Client: One phenylalanine on a target helix seems to gather much of this interface. The target is isoleucyl-tRNA synthetase from Gammaproteobacteria, possibly just one domain of it, and the binder is a nanobody.
Target sequence: MNDDFWDELLKVRGEVNKVIEQARADKKVGGSLEAAVTLYADADLAAKLNALGDELRFVLLTSGANVADYASASADAQQSELLKGLKVALE
Starting design: QVQLQESGGGLVQPGGSLRLSCAASGSISIFDIIGWYRQAPGKQRELVAAIQSDGELEYADSVKGRFTISRDNAKNTVYLQMNSLKPEDTAVYYCTALRFEGLRFYWGQGTQVTVSS

The two are predicted to dock like this:
């Protein structure tokens, strides 16, 4: 049941880590729990991420994790090359 | 099926210290992430500290420098040392673990920490 989703979720975590690592390099954060993220996801991915509720940020190790519609992404959101229906922004 | 049980909570004055323990009924080496959440009345749960399987530590800004997470694999126990406690640290503290394979989350029952004069 969840085998495909936890693989997909690890890809999401990897994309979030890329954004946080850049912010660490830019001295904007010291660690991932200092950062909150917004995940702009297509409908299918968003539904699966939303089902995790409060536990999503434990997977990502962020202070918060918000899920929003892919089409609503802000200009500074970073497009995932691995997951076409995902953009990630630091809050 | 591994179970988590917290202990060590209690009433402490501001500036004091407590050490929370999270005892697992099985090996903690199976967890990819182990951490501590807290929840104060009427507030959202907050992830305050975590330790990853590779030993990497993460802390929320609100507790950095005051709290230390550690583990003892031989005892299958994770600790949260809480120093310089403040009234805003008052909450129920939950031990939480995640195993990526199968996306398995584990939660303890919680232990109350109250910081008050």
Which phenylalanine is it, and what surrounds it?

Consultant: It is the target's F58. The binder's I33, Y37, L47, T96, L98 and F105 all pack against it. Beside it, F100 in CDR3 sits on the target's W6, L10 and R13, while L103 reaches F5, L9 and L52. Polar contacts ring this greasy core: binder R45 pairs with target D54, E56 with R24 and K64 with E34, while Q52 hydrogen-bonds to R13 and E58 to S32. Numbers simply count along each chain. Every structure and outcome we discuss is computed, not measured, so real binding remains unknown. The starting design is the first incumbent.

Client: Take L98V, in CDR3. How does that variant bind compared with the incumbent?

Consultant: It is predicted to bind more tightly, so it becomes the incumbent. L98 packs on the target's F58 and V59; the shorter V98 keeps only F58. Elsewhere, binder I33 gains V59 and Y37 gains R57. The smaller side chain may let its neighbours share the surface better, though the contacts don't prove it.

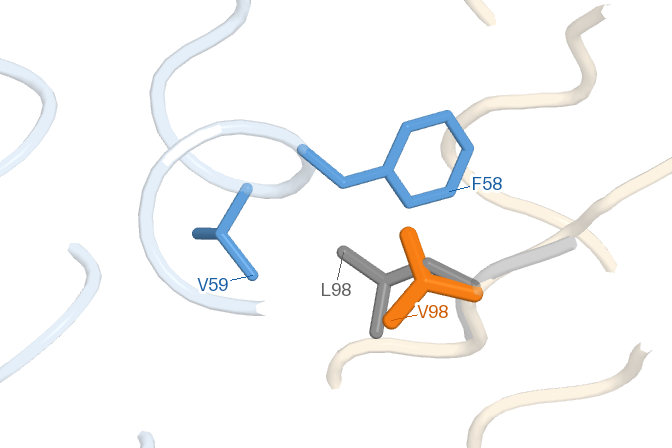
L98V, with the old side chain gray, the new one orange and target residues F58 and V59 blue. The close-ups each come from a single predicted structure, whose polar contacts are dashed; the discussion ignores those that don't recur across predictions.

Client: Should I prioritize F100L, G102D and F105V together, all in CDR3?

Consultant: No, deprioritize the trio; predicted binding falls sharply, and the incumbent stays. F100 packs on the target's L10 and R13, F105 on L52, E55, F58 and V59, and G102 just grazes N2 and W6. The model finds no dependable placement for the replacements, so there are no new contacts to interpret. Losing two aromatic rings may hurt, but the three swaps can't be separated.

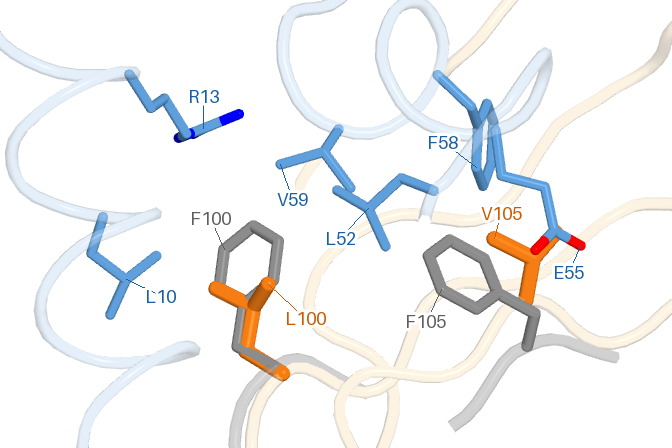
F100L and F105V, laid onto the earlier design's pose, with target residues L10, R13, L52, E55, F58 and V59.

Client: And G102A alone: does it make a better binder or a worse one?

Consultant: A worse one, by prediction, so the incumbent holds. G102 lies at the rim of CDR3, lightly touching the target's N2 and W6. A102 keeps only the faint touch on W6. Contacts this slight don't really explain the drop.

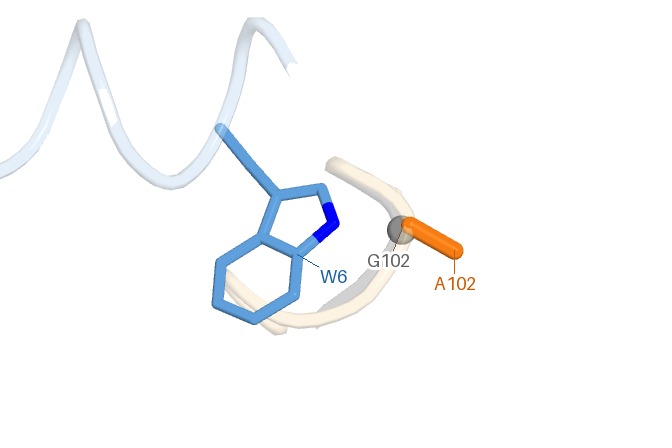
G102A beside target residue W6.

Client: In CDR2, how does the E56R variant compare with the incumbent?

Consultant: It is predicted to bind about equally well, so nothing is carried forward. In the incumbent, E56 has no steady target contact, its earlier pairing with R24 having gone. R56 comes near the target's R13, another positive charge. That proximity offers no obvious gain, which fits the flat result.

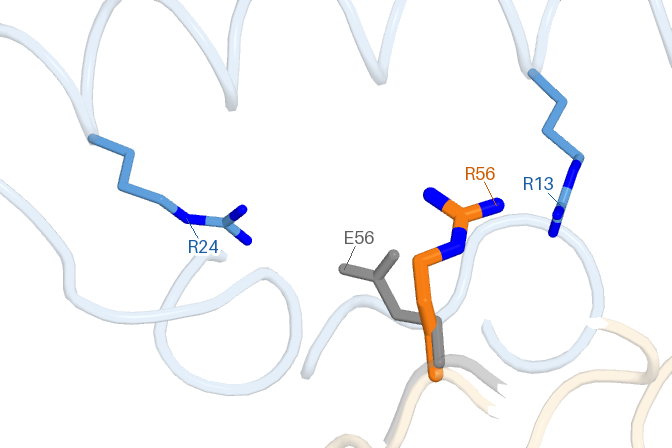
E56R near target residues R13 and R24.

Client: Should Q52V, T96V and V98F, taken together, be a priority?

Consultant: No; the computed binding drops sharply and the incumbent stays. In CDR2, Q52 hydrogen-bonds to the target's R13 and packs on L61, whereas V52 only skims both. In CDR3, V96 still packs on F58, and F98 covers F58 and V59. F100 gains L9, but F105 loses L52. Valine cannot replace glutamine's hydrogen bond, a likely cost, though the trio hides each swap's share.

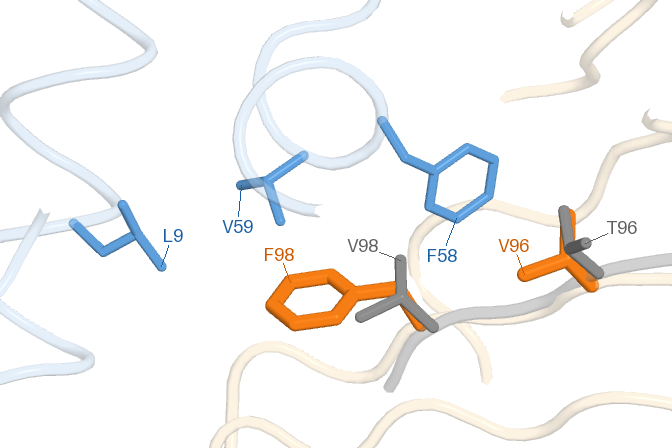
V98F and T96V, with target residues L9, F58 and V59.

Client: Could you assess whether E58S, F100Y and F105Y together improve the binder or worsen it?

Consultant: They make it much worse in the model, so the incumbent remains. E58, in CDR2, hydrogen-bonds to S32 and packs on L33; S58 keeps only L33. Y100 packs on W6 and L10 and hydrogen-bonds to R13, while Y105 keeps E55 and V59 but loses L52 and F58. Y37 also loses R57. The shorter, uncharged S58 probably gives up useful polar contact, but no single swap can be blamed.

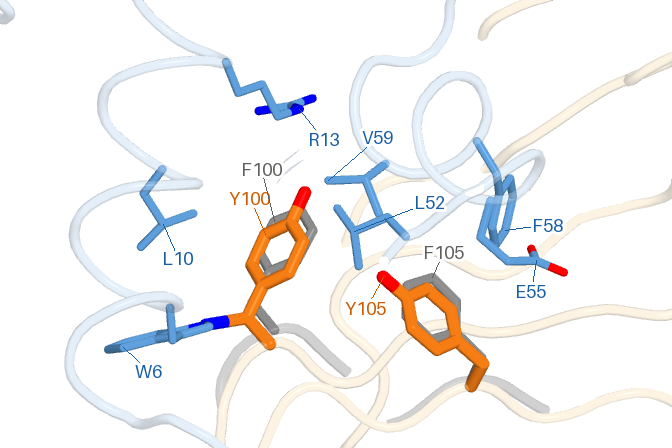
F105Y and F100Y, with target residues W6, L10, R13, L52, E55, F58 and V59.

Client: How does a variant with I34Y, Q52A and G102L bind relative to the incumbent?

Consultant: Far more weakly, according to the predictions; the incumbent is unchanged. I34, in CDR1, barely reaches the target's F58. Q52 holds R13 and L61, and G102 brushes N2 and W6. None of the new side chains gets a trustworthy placement. Alanine can't make glutamine's side-chain hydrogen bond, a plausible part of the loss, but the contacts can't divide the blame.

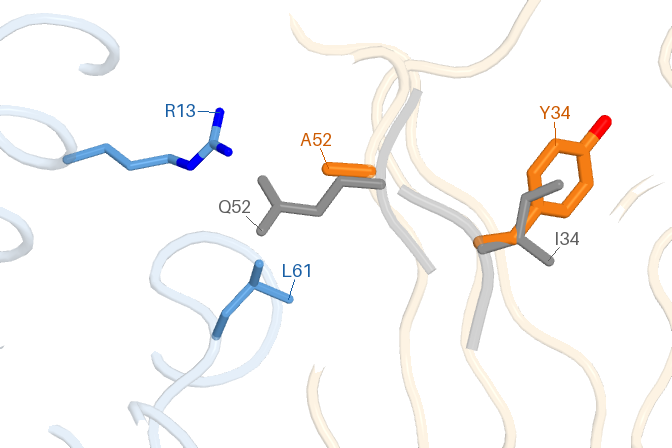
Q52A and I34Y, with target residues R13 and L61.

Client: Should I prioritize G102L by itself?

Consultant: No particular reason to; predicted binding is about unchanged, and the incumbent stays. G102 grazes the target's N2 and W6, while L102 grazes D3 and W6. One faint set of touches replaces another, which probably explains why so little changes.

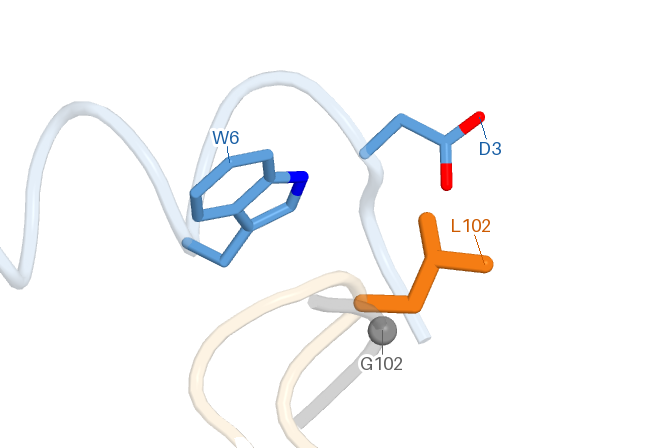
G102L beside target residues D3 and W6.

Client: Does combining I33Y, A97S and L103V give a better binder or a worse one?

Consultant: A much worse one, as modelled, and the incumbent holds. In CDR1, Y33 gains a hydrogen bond to F58's backbone and keeps F58 and L61, but loses V59. In CDR3, A97's light touch on F58 disappears with S97, and L103's packing on F5, W6 and L9 becomes V103's on M1 and W6. R45 gains E55 and F58, yet Y37 loses R57, and T96 and V98 both lose F58. The weakened greasy core is a likely cause, without showing which swap starts it.

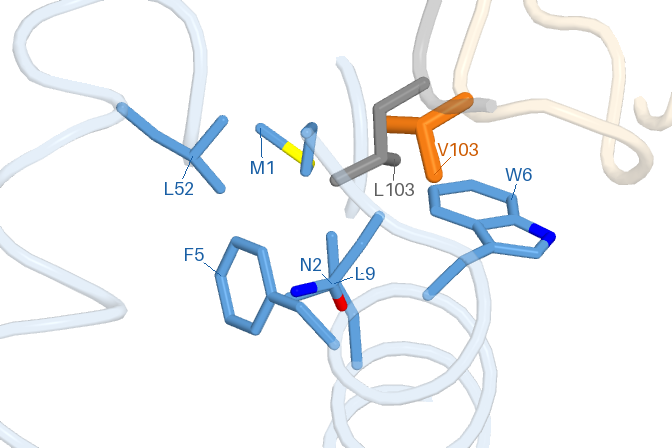
L103V, with target residues M1, N2, F5, W6, L9 and L52.

Client: How does the variant carrying I33V, A97T and F100W compare?

Consultant: It is predicted to bind far more weakly, so the incumbent stays. I33 packs on the target's F58, V59 and L61, A97 just touches F58, and F100 covers L10 and R13. The model can't place the replacements reliably. Tryptophan's extra bulk may not suit F100's site, but that is a guess the contacts can't test.

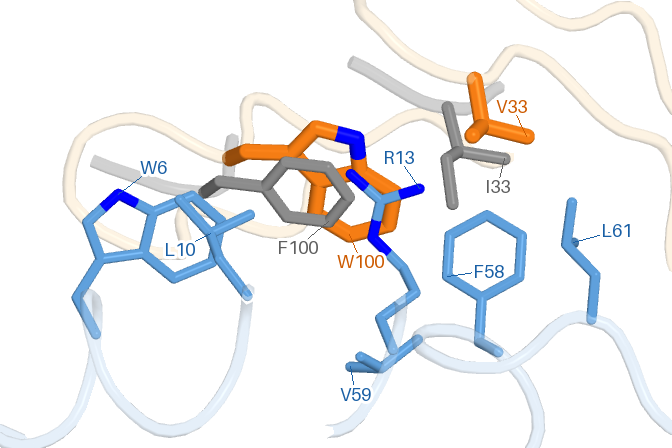
F100W and I33V, with target residues W6, L10, R13, F58, V59 and L61.

Client: Should E56R, T96F and G102L be prioritized as a set?

Consultant: Yes, prioritize it; predicted binding rises, and this becomes the incumbent, with V98 retained. R56 now pairs with the target's E21, though R24's like charge is close. F96 packs on F58, as T96 did, and L102 lightly touches M1, D3 and W6. R45 gains F58, L47 gains R57 and A50 gains L61, while I33 and V98 lose F58 and Y37 loses R57. E56R and G102L were each neutral alone, so T96F's larger aromatic surface may matter, or the combination may.

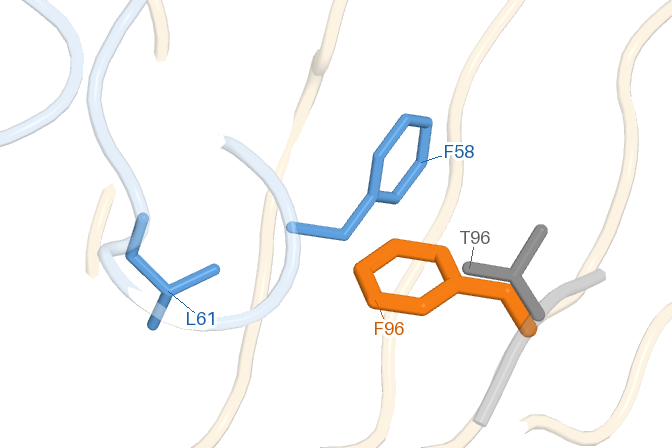
T96F, with target residues F58 and L61.

Client: Now Q52N, E101R and L102M together: a better binder or a worse one?

Consultant: A better one, the model expects, so all three carry forward into the new incumbent. N52 keeps Q52's hydrogen bond to R13 and its packing on L61, while nearby S53 gains its own hydrogen bond to R13. R101 still packs on W6, as E101 did. M102 packs on D3, where L102 made only light contacts, though L103 loses L52. The added polar contact with R13 may help, but credit belongs to the trio.

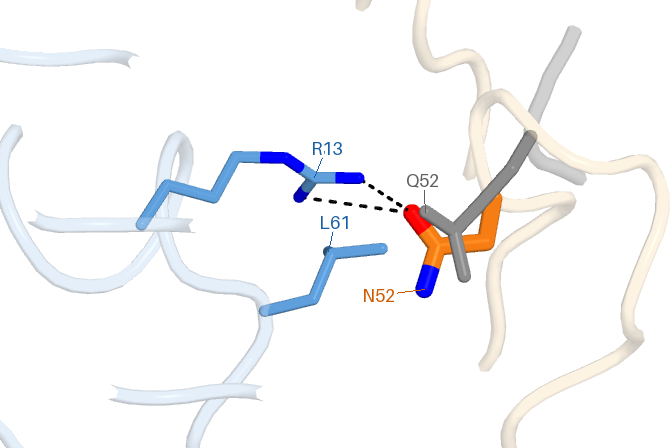
Q52N, with target residues R13 and L61.

Client: From there, how does a variant with N52Q, R56E and M102G bind?

Consultant: More weakly than the incumbent, by prediction, so those swaps are dropped. Q52 keeps R13 and L61, but S53 loses its hydrogen bond to R13. R56's pairing with E21 gives way to E56's with R24, and M102's packing on D3 shrinks to G102's faint touches on M1 and W6. Glycine has no side chain to pack, a probable contributor, but the shares remain unknown.

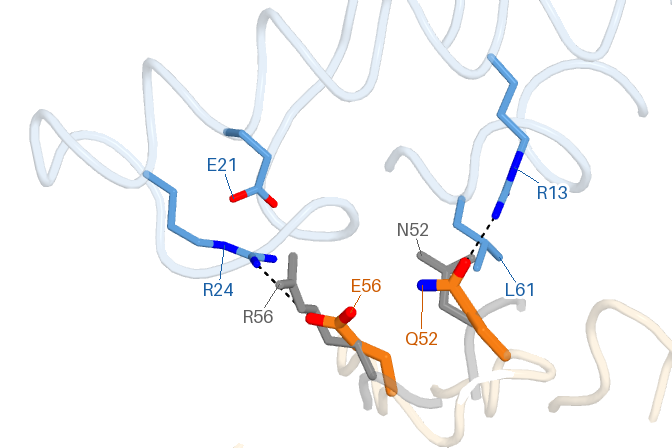
N52Q and R56E, with target residues R13, E21, R24 and L61.

Client: Should I prioritize F100Y on its own?

Consultant: No, deprioritize it; computed binding falls sharply and the incumbent stays. F100 packs on the target's L10 and R13. Y100 keeps both, adds W6 and gains a hydrogen bond to R13, while M102 loses D3. The contact list looks richer, so it doesn't explain the fall. Placing a polar hydroxyl in greasy surroundings may cost more than the new bond returns.

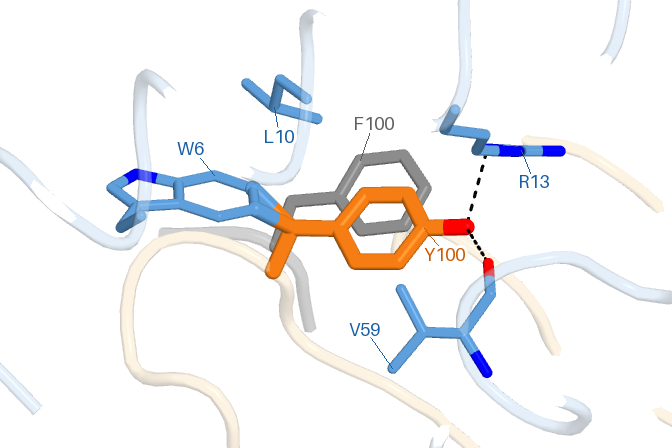
F100Y, with target residues W6, L10, R13 and V59.

Client: Would Y59K, F100L and F105Y together make the binder better or worse?

Consultant: Much worse, in the predictions, and the incumbent holds. Y59, in CDR2, barely meets the target's L33 and E34, while F100 packs on L10 and R13 and F105 on E55 and V59. No replacement has a dependable placement. Leucine removes F100's aromatic ring, which may matter, but the trio can't be untangled.

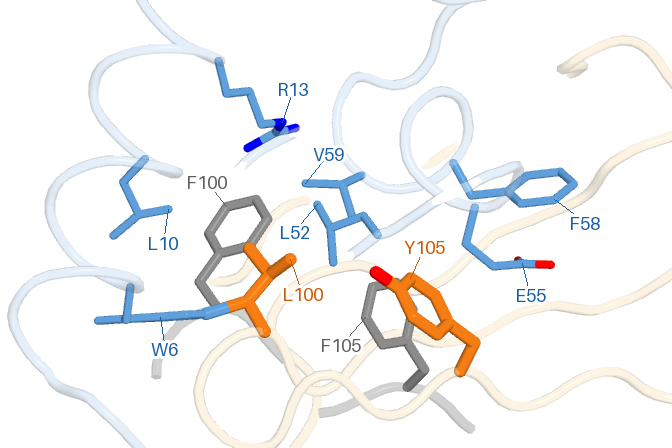
F100L and F105Y, with target residues W6, L10, R13, L52, E55, F58 and V59.

Client: How does the Y59H, F100W and F105Y variant bind compared with the incumbent?

Consultant: It is predicted to bind far more weakly, leaving the incumbent in place. The same three binder positions change, so the same contacts are at stake: L33 and E34 for Y59, L10 and R13 for F100, E55 and V59 for F105. Again the new side chains can't be placed with confidence, and the contacts offer no explanation.

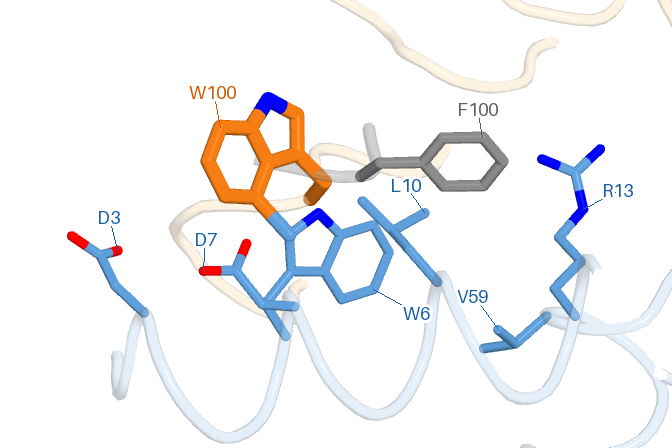
F100W, with target residues D3, W6, D7, L10, R13 and V59.

Client: Which design stands as the overall best?

Consultant: The one reached with Q52N, E101R and L102M, which also carries L98V, E56R and T96F. It is predicted to bind far better than the starting design.
Final design: QVQLQESGGGLVQPGGSLRLSCAASGSISIFDIIGWYRQAPGKQRELVAAINSDGRLEYADSVKGRFTISRDNAKNTVYLQMNSLKPEDTAVYYCFAVRFRMLRFYWGQGTQVTVSS

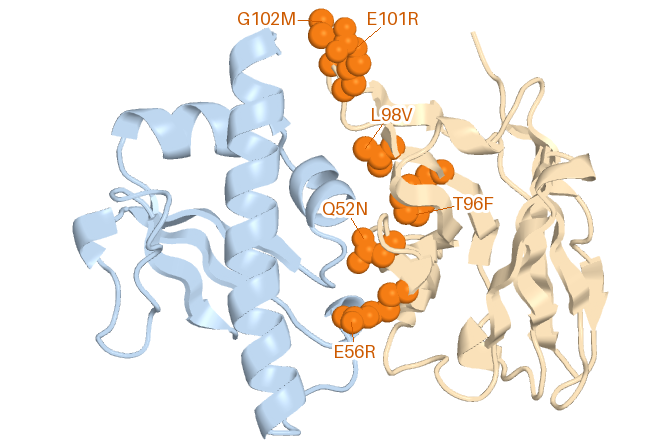
The whole final complex, target pale blue and binder pale orange, with side chains that differ from the start as orange spheres.

Client: So what does this target want from a binder?

Consultant: The predictions favor a greasy core around the target's F58, framed by well-matched polar contacts. At 100, keep phenylalanine: tyrosine fails even alone, while leucine and tryptophan appear only in failing combinations. Keep F105 too, although its replacements were never tested apart from changes at 100. Valine at 98 is favored over leucine, and phenylalanine at 96 belongs to a successful set. I33 and L103 are best left alone, with the same doubt about combined swaps.

Opposite R13, position 52 needs a side chain that can hydrogen-bond: asparagine sits in the best design, while valine and alanine appear only in failing sets. Arginine at 56 can pair with E21, but is neutral alone. E58 is worth keeping for S32, as are R45 for D54 and K64 for E34, though neither of those last two was varied. At 102, leucine is tolerated and methionine belongs to the best design, while alanine is disfavored. Avoid trimming the aromatic contacts, adding polarity at 100, or judging a swap by its contact list alone.